# A nanobody on the helical face of an isomerase

The surface at issue is mostly helical: two stretches of helix lie side by side, offering small greasy residues in the middle and charged ones toward an edge. It belongs to 5-carboxymethyl-2-hydroxymuconate isomerase from Noviherbaspirillum, and the binder covering it is a nanobody.

Target sequence (possibly one domain of the protein): MPHIWVEHSSNLEGKLDLPLLLTGVHCAAVNTGMFAEGAIRTRLQSVDQYRIGDGHPDNAFVHVVIRIAAGRNLQTKTQIGEAMFAELCRLLERQYASMPLGLSLEVQELDAALNFKQNNLQSHIDRRNADAGRRAGQAA

Starting nanobody: QVQLVESGGGLVRTGGSLRLSCAASGSLSSLNVMKWYRQAPGLQREWIATILSSGATVYASSVEGRFTGSRENEETVYLYLNNLEPEDTAVYYCEVFDIRTLLKYWGQGTQVTVSS

Computed backbone of the complex, before any changes:
Amino acid sequence: MPHIWVEHSSNLEGKLDLPLLLTGVHCAAVNTGMFAEGAIRTRLQSVDQYRIGDGHPDNAFVHVVIRIAAGRNLQTKTQIGEAMFAELCRLLERQYASMPLGLSLEVQELDAALNFKQNNLQSHIDRRNADAGRRAGQAA
Amino acid sequence: QVQLVESGGGLVRTGGSLRLSCAASGSLSSLNVMKWYRQAPGLQREWIATILSSGATVYASSVEGRFTGSRENEETVYLYLNNLEPEDTAVYYCEVFDIRTLLKYWGQGTQVTVSS
């Protein structure tokens, strides 16, 4: 954990660089320093059925949910949310300046007793990083 | 291609302050993450601060409250080192990660030496 959901209204298809949005949100989470990289799983979802405000077809949204394990104090959770939201705003700065667009992010918590996982991603990441370090050390 | 140059290191007395700079040149995307690391003799490289594309900054606990990162623009960041102690003596490195290209670049480092 964390799990990150990026939802957007489908009227943004063709107006966004979706791989950039996905990578940028994922990198924001990595670079908070609060999570093991192998625990972070980010997905992007286009929503076809929506109504935004007055229903004008140009109205759009991007919403991020980050779900984290419970146990951090409010100051830490706020720092995570603020850093990630600032990055979301930066990623979509051009779109926000040129169209009606709602940006939002929320931080959710999961009780440790309800958190079930089996995850080997970090061990594979560590192995790949150790291999890259040997190649860089050999080049030096 | 992207080149990173760190500058602003030097010799200071305990309690002193320095400003480090990291400047990129070349084809760096406007959306990037810049990080500061340091490496003291005989130790592993230690992450100390991250400066996101937005300018939002995250610090290692070892330097929080004493060091401040800031983003001047898409190509330049600073690290303000305050209340320096001898254990802050290290080579300070900048890394940039380009979010568009997924490429990472490192500078060659700048030496900070804190005398008692």
């Amino acid at each position: 954990m964390p799990h990150i959901w990026v939802e957007h209204s489908s009227n943004l298809e063709g107006k966004l660089d979706l791989p950039l949005l996905l990578t940028g949100v994922h990198c924001a989470a990595v670079n908070t320093g609060m999570f093991a990289e192998g625990a972070i799983r980010t997905r992007l979802q286009s929503v076809d059925q929506y109504r935004i405000g007055d229903g004008h077809p140009d109205n759009a949204f991007v919403h991020v949910v980050i779900r984290i394990a419970a146990g951090r104090n409010l100051q830490t959770k706020t720092q995570i949310g603020e850093a990630m939201f600032a990055e979301l705003c930066r990623l979509l700065e051009r779109q926000y300046a040129s169209m009606p667009l709602g940006l939002s992010l929320e931080v959710q918590e999961l009780d440790a007793a309800l958190n079930f996982k089996q995850n080997n991603l970090q061990s594979h990441i560590d192995r790949r990083n150790a291999d890259a370090g040997r190649r860089a050390g050999q080049a030096a | 291609q992207v080149q990173l140059v760190e500058s602003g290191g030097g010799l200071v007395r305990t309690g002193g302050s320095l400003r480090l700079s990291c400047a990129a040149s070349g084809s760096l995307s406007s959306l990037n993450v810049m990080k500061w690391y340091r490496q003291a003799p005989g130790l592993q490289r230690e992450w100390i601060a991250t400066i996101l594309s937005s300018g939002a900054t995250v610090y290692a606990s070892s330097v929080e409250g004493r060091f401040t990162g800031s983003r001047e623009n898409e190509e330049t960041v600073y690290l303000y080192l305050n209340n320096l102690e001898p254990e802050d003596t290290a080579v300070y490195y900048c890394e940039v990660f380009d979010i568009r290209t997924l490429l990472k670049y490192w500078g060659q480092g700048t030496q900070v030496t804190v005398s008692s």

Every structure and every outcome below is computed by a model, not measured in an experiment, and whether any of these designs really binds is unknown.

In the modelled starting complex, CDR2 does much of the work. L52 rests on the target's N31 and A83, while S53 and S54 each hydrogen-bond to the target's E87 through both backbone and side chain. In CDR1, K35 hydrogen-bonds to target N31, V33 packs against that same residue, and L31 covers target L20, R90 and L91. In CDR3, F97 meets target C27, I99 sits over L20, T23 and G24, and R100 forms a salt bridge with D17. From the framework, E74 pairs with target R90.

## CDR2 at E87, CDR3 at L20 to G24

The first candidate carries S53L/I99F, one mutation in CDR2 and one in CDR3. Predicted binding is greatly reduced, and the starting design remains the current lead. S53 had been bonding to target E87, and I99 had been packing on L20, T23 and G24. The model cannot place the variant with confidence, so its new contacts cannot be read. One likely factor is that leucine has no hydroxyl to offer the charged E87.

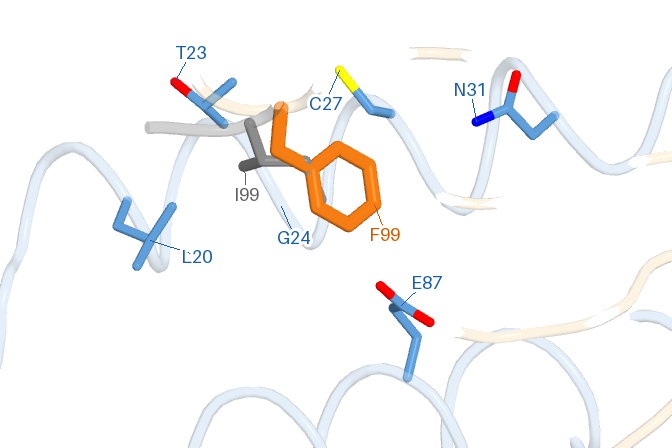
I99F near target L20, T23, G24 and C27, with the old side chain in gray, the new one in orange and the target's residues in blue. Throughout, dashed lines are the polar contacts of just the one model drawn; a bond that most other predictions lack is treated as absent in the text.

The same two positions change again in S53W/I99L. This pair, too, is predicted to diminish binding by a wide margin, so the lead stands. Again no reliable placement emerges. Tryptophan is far bulkier than serine and cannot replace its hydroxyl, which may matter beside E87. The I99L swap is milder, but the two are never separated here.

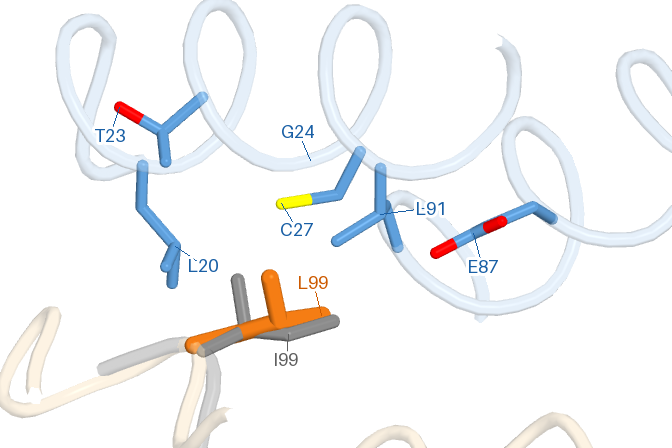
I99L near target L20, T23, G24, C27 and L91.

## CDR2 over N31 and A83

Next comes M34F/L52F/L103R, spread over CDR1, CDR2 and CDR3. Predicted binding is improved, and all three mutations carry forward into the new lead. The visible change is at position 52: leucine touched target N31 and A83, whereas phenylalanine also reaches A28, T32 and E87. Its larger aromatic side chain probably covers more of this surface. Binder positions 34 and 103 make no lasting contact with the target before or after, so their share is unknown. Nearby, K35 now packs on N31 as well as bonding to it, and T50 gains a side-chain hydrogen bond to the backbone of N31. There are losses too: I99 is left with only glancing contacts, and R100 gives up its salt bridge with D17.

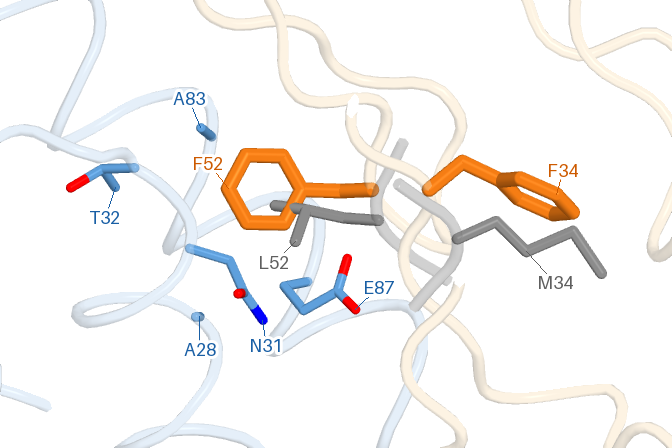
L52F and M34F, with target A28, N31, T32, A83 and E87.

K35R/F52H changes two residues that meet at target N31. It is predicted to diminish binding severely, and the current lead is kept. K35 both bonds to and packs on N31, and F52 spreads over A28, N31, T32, A83 and E87. The variant's pose is too uncertain to show what replaces these contacts. Histidine is more polar than phenylalanine, so it may suit the alanines less well. Arginine keeps lysine's positive charge, which suggests charge alone does not settle the matter.

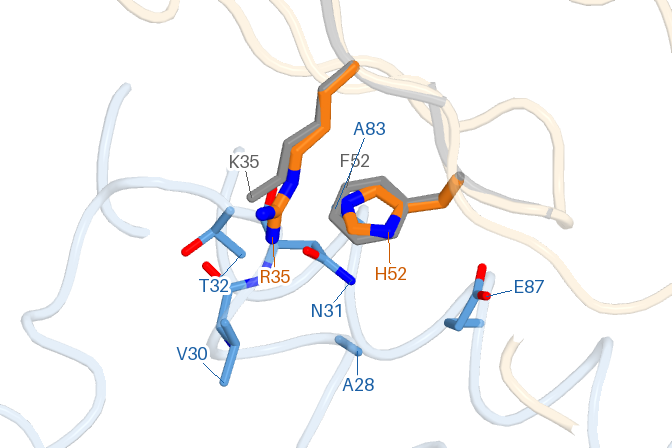
F52H and K35R laid onto the earlier design's pose, near target A28, N31, T32 and A83.

## CDR1 and CDR3 along the first helix

S30G/F97Y/I99H touches CDR1 once and CDR3 twice. Predicted binding is sharply reduced; the lead does not change. Beforehand, S30 hydrogen-bonds through its backbone to target R90, F97 packs on C27, and I99 grazes L20, T23, G24 and E87. Afterward the model offers no dependable arrangement. Tyrosine and histidine both add polarity near a largely apolar strip, a plausible cost, though the blame cannot be divided among the three.

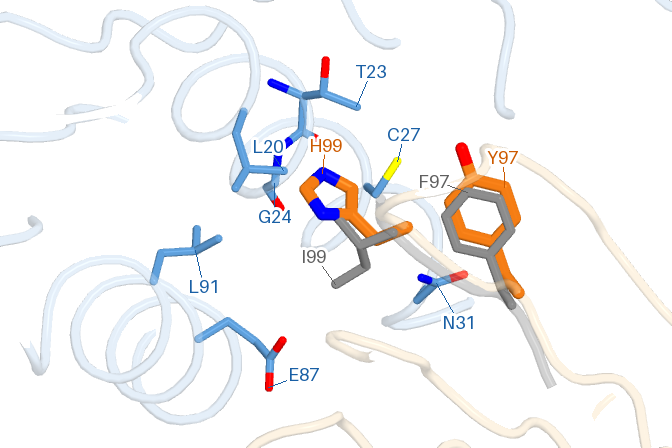
I99H and F97Y, with target L20, T23, G24, C27 and L91.

## The N31, T32 and A83 contacts

V33I/V58I adds one carbon to each of two side chains, in CDR1 and CDR2. The pair is predicted to boost binding, and both mutations join the current lead. I33 still packs on target N31, as valine did. I58 keeps valine's contact with T32 and adds one with A83, while S54 now packs on E87 too. A little more greasy surface over this area is a reasonable explanation, but neither mutation is tested alone.

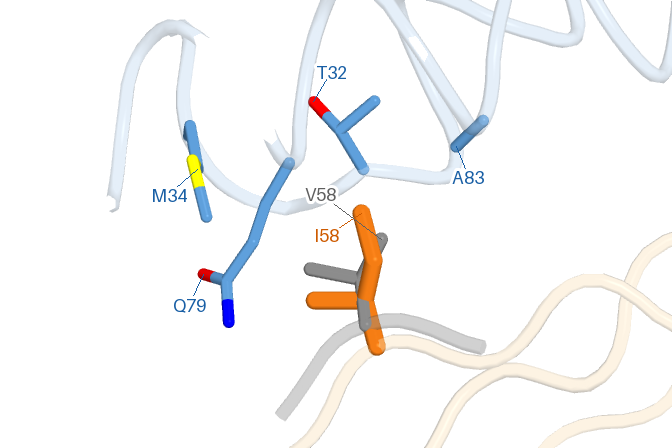
V58I near target T32, M34, Q79 and A83.

In L31Y/T50E/S54V, two CDR2 positions and one in CDR1 change together. Predicted binding falls steeply, and the lead holds. L31 had packed on target L20 and R90, T50 had bonded to the backbone of N31, and S54 had made its paired hydrogen bonds to E87. None can be traced in the variant, whose pose is unsettled. Valine lacks the hydroxyl through which serine's side chain reaches E87, which may be part of the loss.

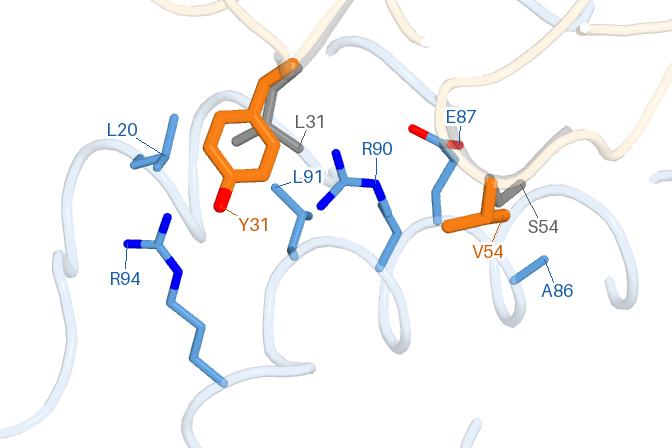
S54V and L31Y laid onto the earlier design's pose, near target L20, A86, E87, R90 and L91.

K35T/I58T/I99L draws on all three CDRs. It is predicted to diminish binding greatly, leaving the lead in place. The lead has K35 on target N31, I58 on T32 and A83, and I99 only brushing the L20 to G24 stretch. No trustworthy pose shows what follows. Threonine is shorter than lysine and more polar than isoleucine, so it may serve both positions poorly.

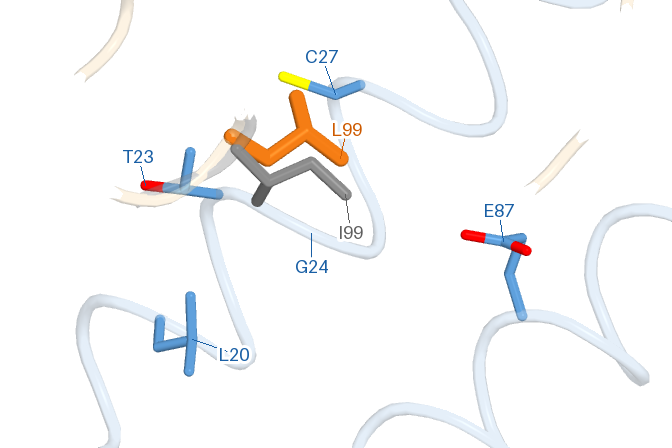
I99L laid onto the earlier design's pose, near target L20, T23, G24, C27 and E87.

## CDR2 between A83 and E87

F52D/S53R places two charged residues side by side in CDR2. Predicted binding is heavily reduced, and nothing carries forward. F52's broad packing and S53's bonds to target E87 are the contacts at stake, and the model finds no confident replacement. Aspartate puts a negative charge where a greasy ring had touched both alanines and the negatively charged E87, an unpromising exchange. Arginine's positive charge might be expected to welcome E87, yet the pair still fares badly.

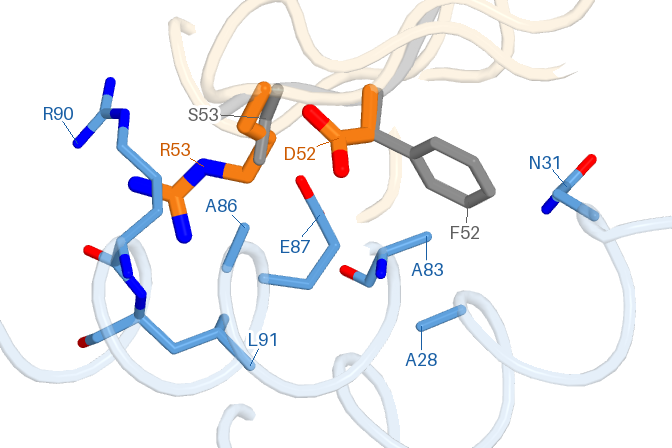
F52D and S53R laid onto the earlier design's pose, near target A28, N31, A83, A86 and E87.

F52L/I58V returns two positions to their starting residues while keeping the lead's other changes. Predicted binding is reduced by a large margin, so the lead survives. Smaller side chains should cover less of target A28, T32 and A83, which fits the direction of the result. The contacts do not explain its size, however: the starting design holds a modelled pose with these same two residues, and this candidate does not.

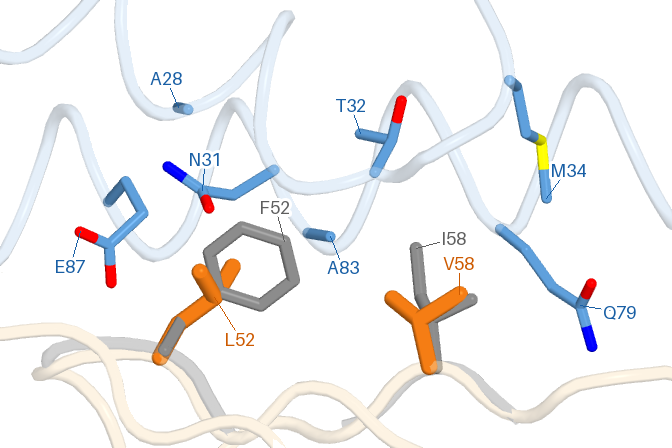
F52L and I58V laid onto the earlier design's pose, near target A28, N31, T32, Q79 and A83.

With F52L/S53D, leucine is now paired with an acid. Again the mutations are predicted to diminish binding strongly, and the lead is unchanged. S53 had hydrogen-bonded to target E87; aspartate would set one negative charge near another, so repulsion is a fair suspicion. The interface itself is not resolved well enough to confirm it.

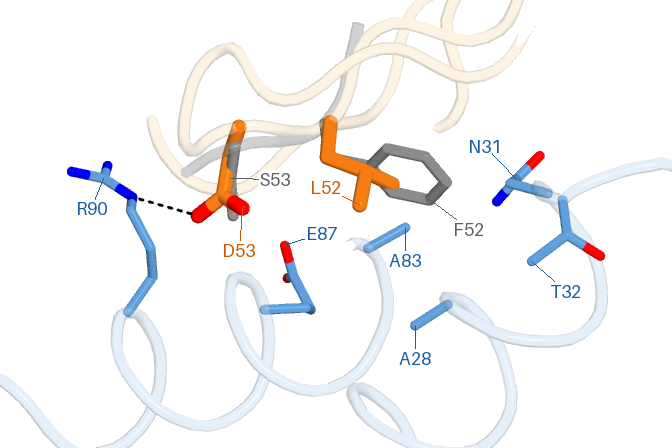
F52L and S53D, with target A28, N31, A83, E87 and R90.

K35H/S54E pairs a CDR1 mutation with one in CDR2. Predicted binding is much reduced, and the lead is retained. Lysine's contacts with target N31 and serine's with A86 and E87 give way to a pose the model does not trust. Glutamate at 54, like aspartate at 53, would bring a second negative charge toward E87.

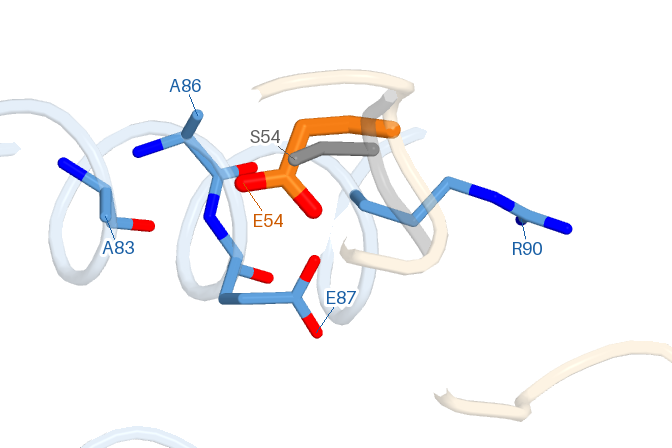
S54E laid onto the earlier design's pose, near target A83, A86, E87 and R90.

## CDR1 at L20 and R90

S30W/L31Q changes neighbors in CDR1. It is predicted to diminish binding markedly, and the lead stays as it is. Here the new contacts can be read. W30 packs on target R90, where S30 had made a backbone hydrogen bond. Q31 only skims L20 and L91, where L31 had packed on L20 and R90, and S54 stops packing on E87. Glutamine's polar side chain is probably a weaker partner for L20 than leucine.

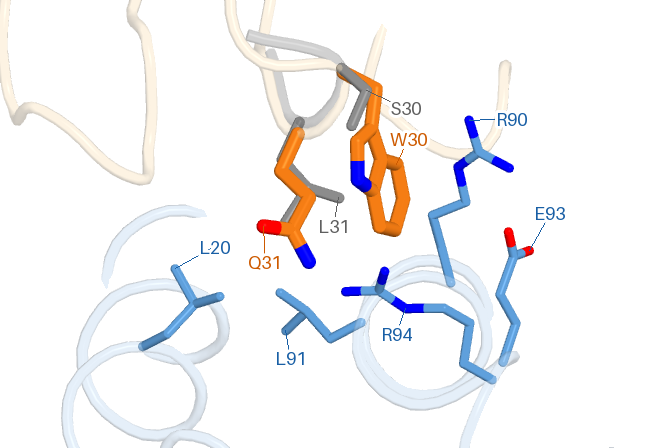
L31Q and S30W, with target L20, R90, L91 and E93.

## CDR2 from N31 to E87

T50K/S53A alters both ends of a CDR2 stretch. Predicted binding drops substantially, and the lead is not replaced. T50's side chain had bonded to the backbone of target N31, and S53 had bonded to E87. The variant has no settled pose. Alanine certainly lacks serine's hydroxyl, so that side-chain bond cannot form.

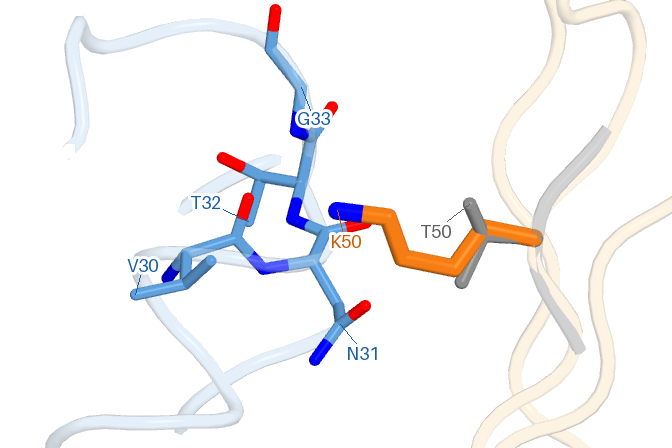
T50K laid onto the earlier design's pose, near target N31, T32 and G33.

L31W/F52L/S54F combines a CDR1 mutation with two in CDR2. Predicted binding is greatly reduced, and none of the three is kept. L31's packing on target L20 and R90, F52's wide coverage and S54's bonds to E87 are all put at risk, with no reliable new pose to compare. Phenylalanine at 54 cannot supply the lost hydroxyl, one possible contributor among three.

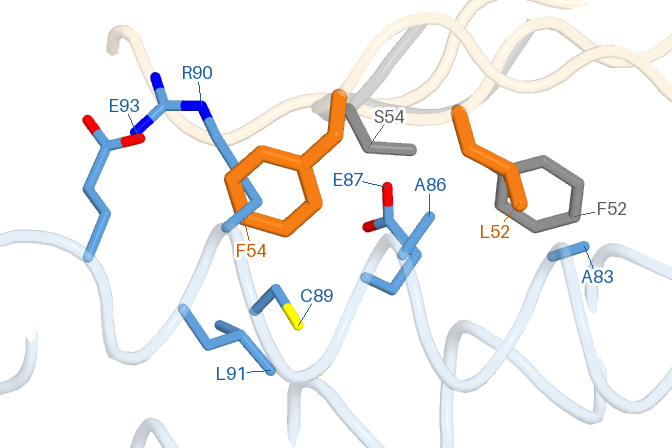
F52L and S54F laid onto the earlier design's pose, near target A83, A86, E87 and R90.

## The resulting complex

The best design overall is the lead carrying V33I/M34F/L52F/V58I/L103R. Its predicted binding is far stronger than the starting design's, though the modelled interface earns only moderate confidence.

Final nanobody: QVQLVESGGGLVRTGGSLRLSCAASGSLSSLNIFKWYRQAPGLQREWIATIFSSGATIYASSVEGRFTGSRENEETVYLYLNNLEPEDTAVYYCEVFDIRTLRKYWGQGTQVTVSS

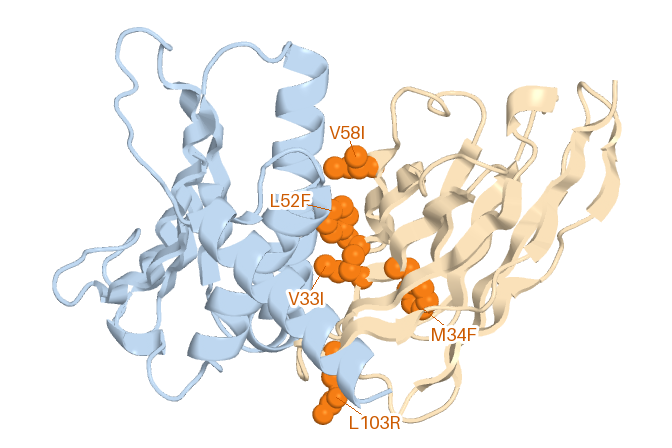
The whole final complex, with the target in pale blue, the binder in pale orange and the side chains that differ from the start as orange spheres.

## What this target wants from a binder

The predictions favor a broad, greasy center in CDR2. Phenylalanine at 52 spans target A28 to A83, and isoleucine at 58 adds cover over T32 and A83; polar or smaller replacements appear only in weaker candidates, always in combination. Around target N31, they favor keeping K35 and T50, with isoleucine at 33.

At target E87, small hydroxyl-bearing residues do best: S53 and S54. Greasy, bulky and acidic substitutes all accompany large predicted losses, and so does arginine at 53. Along the edge, leucine at 31 suits L20 and R90 better than the tyrosine, glutamine or tryptophan tried, while E74 supplies the negative charge that R90 can pair with. In CDR3, F97 and I99 are best left alone, although I99's contacts are slight in the final model.

Nearly every mutation here was tested in company, so these are preferences for whole combinations, not verdicts on single residues. The safest reading is to preserve the E87 and N31 contacts, extend greasy cover over the alanines, and avoid adding negative charge beside E87.